# Minibinder variants against endoribonuclease YoeB

The target was endoribonuclease YoeB from Actinomycetota.

Target sequence: MRLDYADRELERKCTDERYMQRKLGAQVAKALKLRITELRYATEMADLLAGTGRWEELSGDLSGKWSARLTANWRLVVRPGEGEAHAVIVVEIVDYHRR

Starting binder sequence: SMEEYIKNLIQELISLLEEEEDEDKVGDYSGLFTIIVRHIFKLGKNISVPNKSEKVYRYLKKLGKMFNKKYGDTIRVTIESKGDRVYFLVKRVQ

Folding the sequences together gives this model.
């Protein structure tokens, strides 16, 4: 799928390997690289559910968003792009311990 | 072509696996592996790429076993080494 980003900071974290390692640390950055690669390989959101279960579709107030586990506490949050079935928007990279 | 696109995805996975030194973390690549197998299944023909190393071949075989344990009631993948190439043999389970 084609990736878009909610802001330039997210784009840099997801596309610049040196920057992502500096901002997130080596372990989170390695996991993020794998999840971003899965998004690029997939043709639709449902393809993400066929893996190891690291992706889930969110419900309730977060309906329409999808989350991937990066580590125990870190998450990657995305949503399908409007109008194009093959686009996905990176919304957030969050550490639940900082929230 | 779709075949060349899939070969490029496989080669990207192989590059990631070659950098992985901990065999216990091979499962972290199962998402990428599963997406690739689904692409091969949709293509309808088996795919081969150059064999990178014995380590990567072992990792691909482990990923194939993990895939078949989870999804083998519907689709099966067999990873084989023949000559200097690795084959992704994907078929529907009857």
């Amino acid at each position: 799928m084609r990736l878009d980003y909610a802001d330039r900071e997210l784009e840099r974290k997801c596309t610049d390997e040196r920057y992502m390692q500096r901002k997130l640390g080596a372990q989170v950055a390695k996991a993020l690289k794998l999840r971003i690669t899965e998004l690029r390989y997939a043709t639709e959101m449902a393809d993400l559910l066929a893996g190891t279960g690291r992706w889930e579709e969110l419900s309730g107030d977060l309906s329409g968003k999808w989350s991937a586990r990066l580590t125990a506490n870190w998450r990657l949050v995305v949503r399908p792009g409007e109008g194009e079935a093959h686009a996905v928007i990176v919304v957030e990279i969050v550490d639940y311990h900082r929230r | 072509s779709m075949e060349e696109y899939i070969k490029n995805l496989i080669q990207e996975l192989i590059s990631l696996l070659e950098e992985e030194e901990d065999e216990d973390k091979v499962g972290d690549y199962s998402g990428l592996f599963t997406i690739i197998v689904r692409h091969i299944f949709k293509l309808g023909k088996n795919i081969s790429v150059p064999n990178k190393s014995e380590k990567v071949y072992r990792y691909l075989k482990k990923l194939g076993k993990m895939f078949n344990k989870k999804y083998g009631d519907t689709i099966r993948v067999t990873i084989e080494s023949k000559g200097d190439r690795v084959y992704f043999l994907v078929k529907r389970v009857q």

Nothing was measured experimentally; all structures and binding outcomes were computed predictions.

## The loop after helix 1 and the start of helix 2

The Glu20→Tyr variant was predicted to be a far worse binder than the incumbent, the starting design. In the binder's loop, Glu20 had formed a salt bridge with target Lys30. A neutral tyrosine could not supply that charge, a plausible cause, although the variant could not be placed reliably on the target.

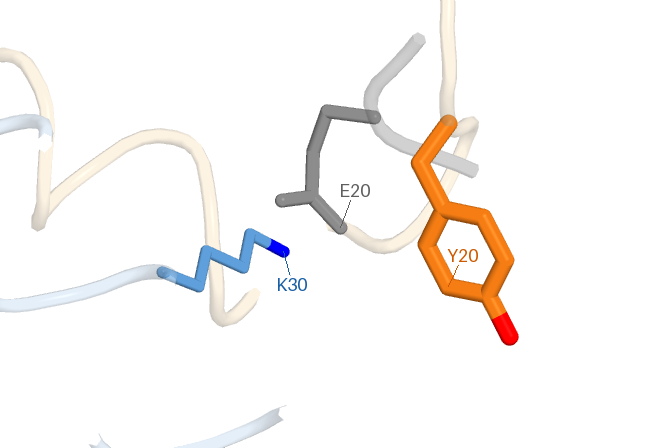
Glu20→Tyr laid onto the earlier design's pose, with the old side chain gray, the new one orange and target Lys30 blue. In every panel, a dashed line is a polar contact in that particular model; the text follows the consensus of the predictions, so the two can differ.

Asp28→Trp was computed against the incumbent, and the outcome was negative for binding. On helix 2, the aspartate's salt bridge with target Arg54 gave way to tryptophan packing against target Leu34, Arg54 and Leu70, plus a backbone hydrogen bond to Arg35. Binder Tyr5 reached target Tyr41, but binder Leu9, Leu32 and Ile36 lost interactions with it. The added bulk apparently did not repay those losses.

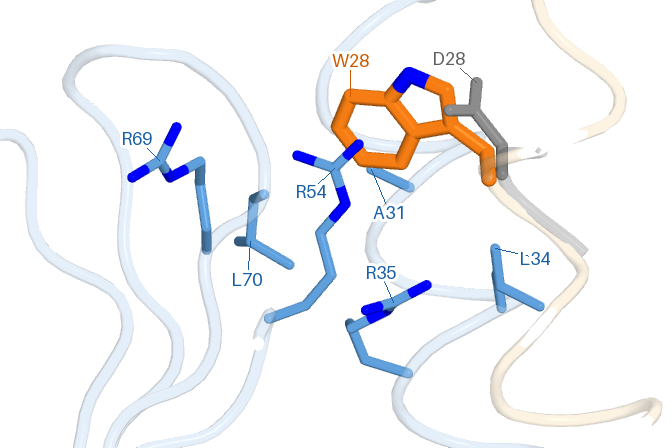
Asp28→Trp with target Leu34, Arg35, Arg54 and Leu70.

As for Gly31→Leu, the binder ended up with far better predicted binding, and this design became the incumbent. Lacking a side chain, the helix 2 glycine had only grazed the target, whereas leucine nestled against target Glu38, Leu48, Ala50 and Gly51. Other contacts came and went, including a new salt bridge from binder Glu19 to target Lys33. Filling vacant space with nonpolar surface probably drove the gain, and leucine may also have steadied the helix.

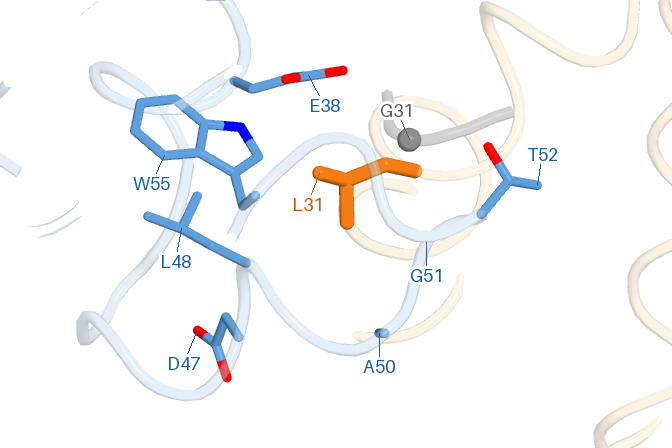
Gly31→Leu with target Glu38, Leu48, Ala50 and Gly51.

Per the model, Leu32→Asn probably impaired recognition of the target severely. Binder Leu32 had rested against target Leu34, Thr37 and Glu38; with asparagine, no dependable binding arrangement emerged. A short polar amide was likely a poor substitute for hydrocarbon against this face of the target helix.

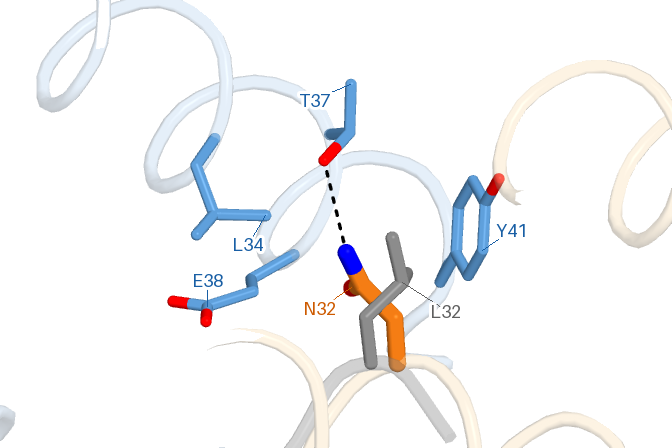
Leu32→Asn with target Leu34, Thr37, Glu38 and Tyr41.

## The acidic end of helix 1 and its loop

The binder was altered by Glu19→Asp, and its predicted grip stayed about as it was. The shorter acid lost the salt bridge to target Lys33 and only skimmed target Lys30, suggesting that this bridge contributed little. The incumbent kept Glu19.

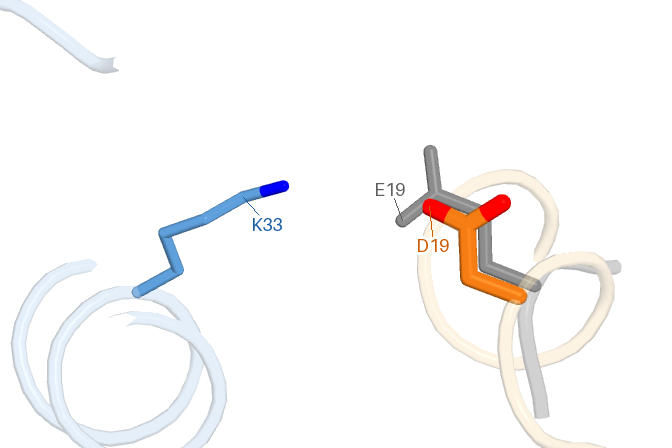
Glu19→Asp with target Lys33.

The Glu20→Trp variant looked, in the prediction, like a far worse binder than the incumbent. Tryptophan merely brushed target Lys30, the glutamate's salt-bridge partner. Binder Glu12 also lost its packing with target Thr37, and binder Glu19 its bridge to target Lys33. Both aromatic swaps at position 20 had now fared badly, pointing to a need for negative charge, an intolerance of bulk, or both.

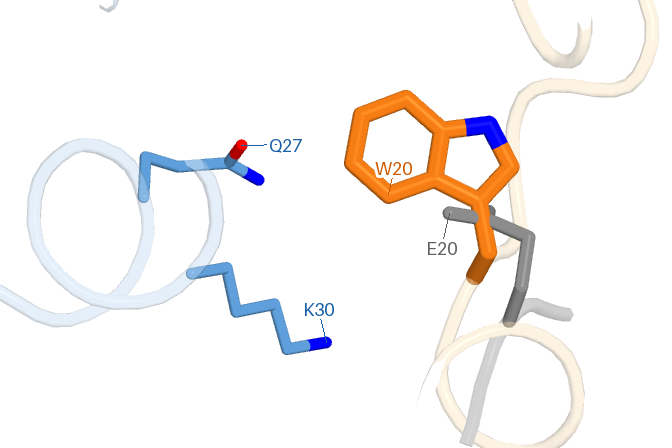
Glu20→Trp with target Gln27 and Lys30.

## The binding face of helix 2

Computed against the incumbent, Leu31→Phe came out strongly negative for binding. The ring retained leucine's contacts with target Glu38, Leu48 and Gly51, and exchanged Ala50 for Ala42 and Asp47. Along the binder helix, however, Asp28 lost its bridge to target Arg54, Ile35 its packing with target Glu38, and His39 its hydrogen bond to target Tyr41. Phenylalanine seemed too large or rigid to fit without unseating its neighbors.

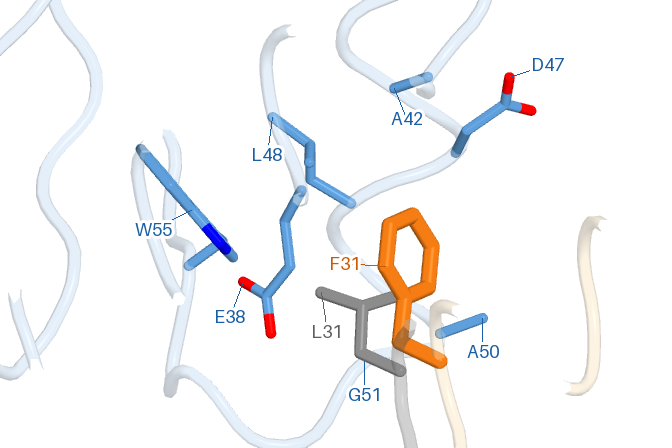
Leu31→Phe with target Glu38, Ala42, Asp47, Leu48, Ala50 and Gly51.

With Arg38→Met, the design ended up binding worse in the model. Binder Arg38 had formed a salt bridge with target Asp47 in the starting design, but in the incumbent it made only marginal contact with Asp47 and Ala50. Methionine made no lasting contact. Such faint contacts explained little, though a positive charge near the target aspartate may still have helped.

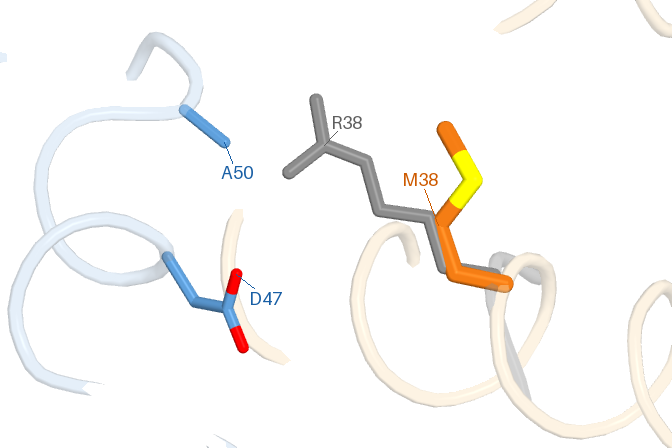
Arg38→Met with target Asp47 and Ala50.

According to the model, Ile35→Val probably left recognition of the target intact. Isoleucine had lain against target Glu38, Tyr41 and Ala42, while the smaller valine reached only Tyr41. Gains and losses elsewhere may have balanced: binder Leu32 regained contact with target Tyr41, for instance, as binder Tyr5 lost it. The incumbent kept Ile35.

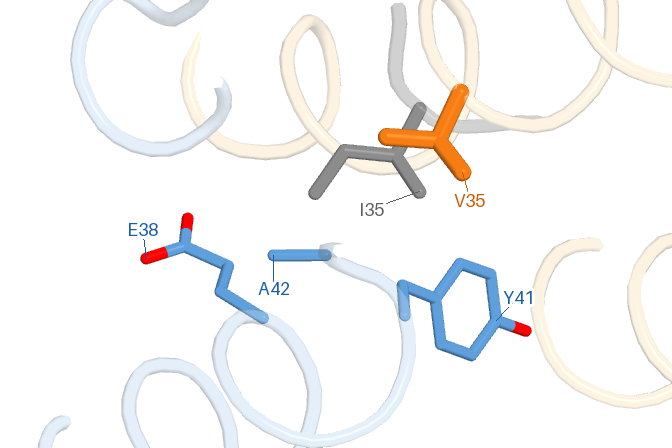
Ile35→Val with target Glu38, Tyr41 and Ala42.

The His39→Gln swap loosened the binder's predicted grip. Histidine had hydrogen-bonded to the backbone of target Tyr41, a residue that glutamine scarcely reached. Binder Ile35 also lost contact with target Glu38, although binder Asp28 gained a backbone hydrogen bond to target Arg35. Glutamine can donate hydrogen bonds too, so the ring's geometry probably mattered.

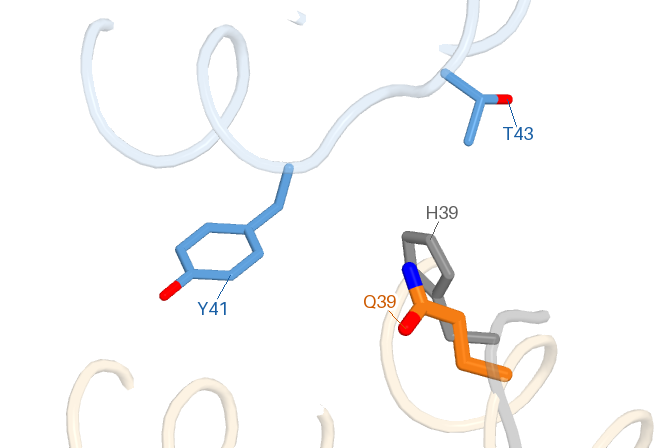
His39→Gln with target Tyr41 and Thr43.

The modelled Ile35→Leu variant looked like neither a better nor a worse binder than the incumbent, and was not carried forward. Leucine stayed against target Glu38 and Ala42 while trading Tyr41 for Asp47. Moving the side chain's branch point apparently preserved comparable packing.

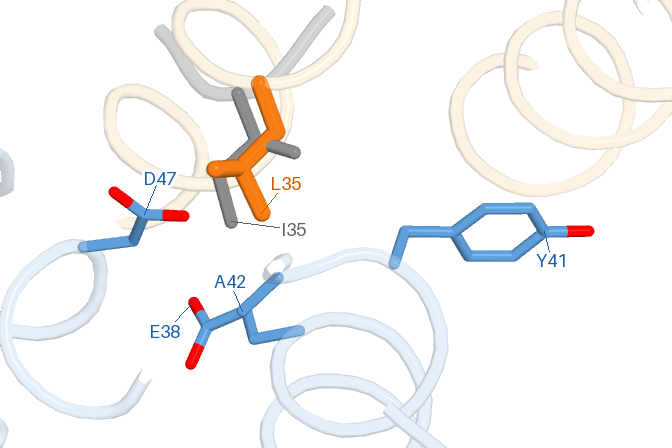
Ile35→Leu with target Glu38, Tyr41, Ala42 and Asp47.

## Along helix 1

Asn8→Lys was computed against the incumbent; the outcome was flat for binding. Both side chains made only glancing contact with target Tyr41, so the added charge presumably had little to act on. Asn8 stayed.

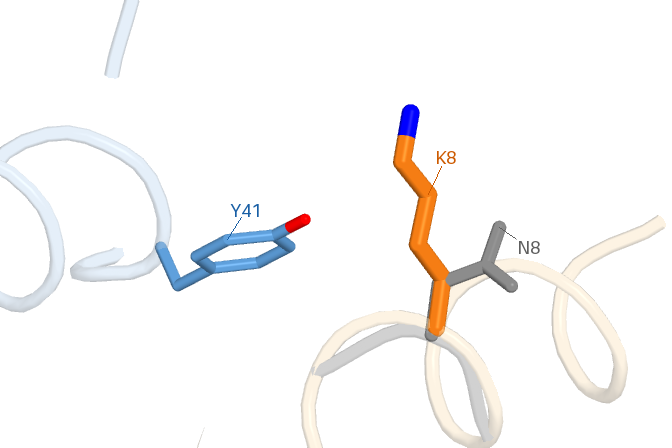
Asn8→Lys with target Tyr41.

As for Leu16→Ile, predicted binding ended up worse. Leucine had leaned on target Lys33 and Leu34, but isoleucine held no consistent contact. Binder Glu19 lost its bridge to target Lys33, and binder Leu32 its packing with target Glu38. Branching closer to the backbone probably put the same nonpolar volume out of the target's reach.

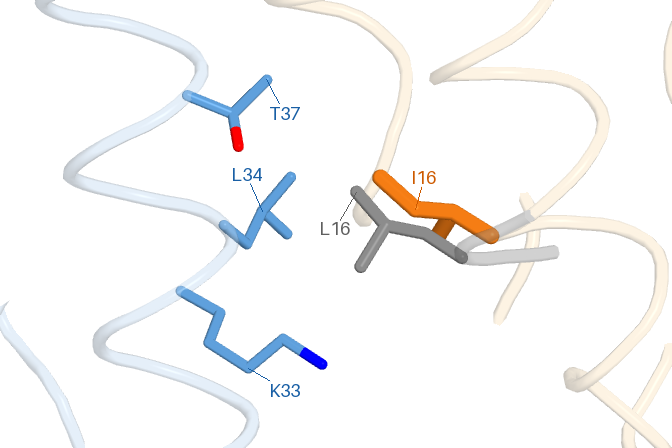
Leu16→Ile with target Lys33, Leu34 and Thr37.

## Around target Tyr41 and the adjoining loop

Per the model, Ile35→Lys probably did great harm to recognition of the target. The variant had no trustworthy placement, so its contacts could not be read. Lysine might have seemed a match for target Glu38, but isoleucine had also covered target Tyr41 and Ala42, and burying a charge there was likely costly.

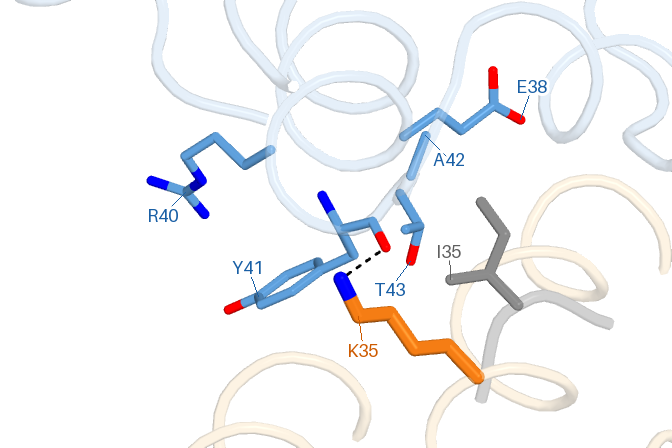
Ile35→Lys with target Glu38, Arg40, Tyr41 and Ala42.

The binder was altered by Lys42→His, which left its computed grip much the same. This helix 2 lysine had hardly met target Thr43, and histidine found no regular partner, consistent with a peripheral position. The swap was not kept.

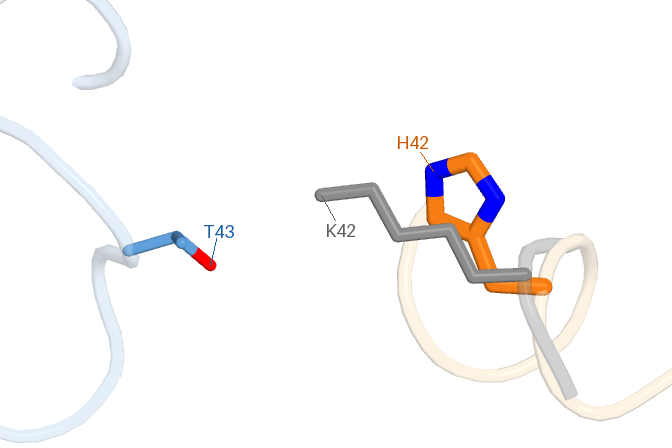
Lys42→His with target Thr43.

The Ile35→Phe variant was predicted to bind about as well as the incumbent, which stayed in place. Phenylalanine covered target Glu38, Tyr41 and Ala42 and extended to Asp47, while binder His39 lost its hydrogen bond to the target backbone. The extra packing may have offset that loss.

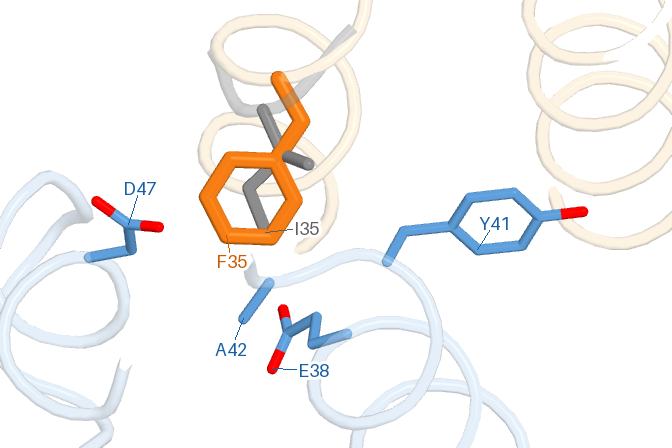
Ile35→Phe with target Glu38, Tyr41, Ala42 and Asp47.

Computed against the incumbent, Leu9→Ala was positive for binding and was carried forward. On helix 1, alanine still sat against target Tyr41, as leucine had, and binder Leu16 gained contact with target Thr37. The smaller side chain may have let the helix settle more comfortably against the target.

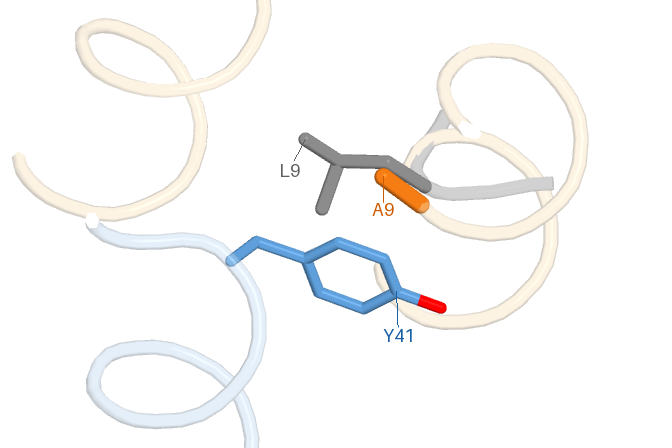
Leu9→Ala with target Tyr41.

## The whole interface

The best design carried Gly31→Leu and Leu9→Ala. It was predicted to bind far better than the start, and its interface was modelled with confidence.

Final binder sequence: SMEEYIKNAIQELISLLEEEEDEDKVGDYSLLFTIIVRHIFKLGKNISVPNKSEKVYRYLKKLGKMFNKKYGDTIRVTIESKGDRVYFLVKRVQ

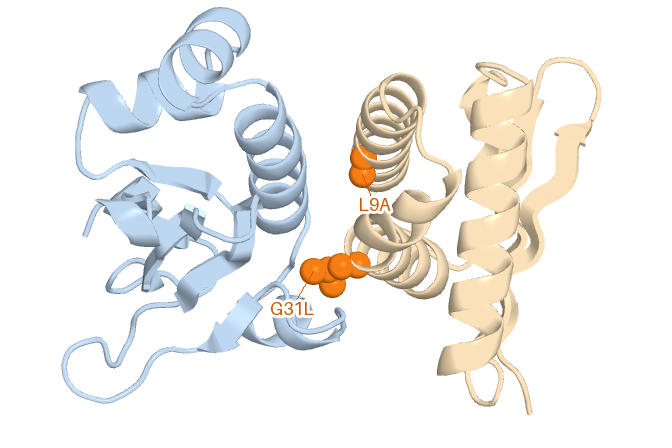
The final complex, with the target pale blue, the binder pale orange and the changed side chains, Ala9 and Leu31, as orange spheres.

The predictions favored a nonpolar center on binder helix 2: leucine at 31 against target Glu38, Leu48, Ala50 and Gly51, and leucine at 32 against target Leu34, Thr37 and Glu38. Binder position 35 was more forgiving, accepting isoleucine, valine, leucine or phenylalanine. On helix 1, they preferred a small alanine at 9 beside target Tyr41, and leucine at 16.

Around that center, they favored acids at binder positions 20 and 28, facing target Lys30 and Arg54, histidine at 39 for the target Tyr41 backbone, and arginine at 38 near target Asp47. Binder Glu12 paired with target Arg40 but was never varied, and binder positions 8, 19 and 42 tolerated the swaps tried. The largest predicted penalties, and so the choices most worth avoiding, came with aromatics at 20, glycine or phenylalanine at 31, polar asparagine at 32 and charged lysine at 35.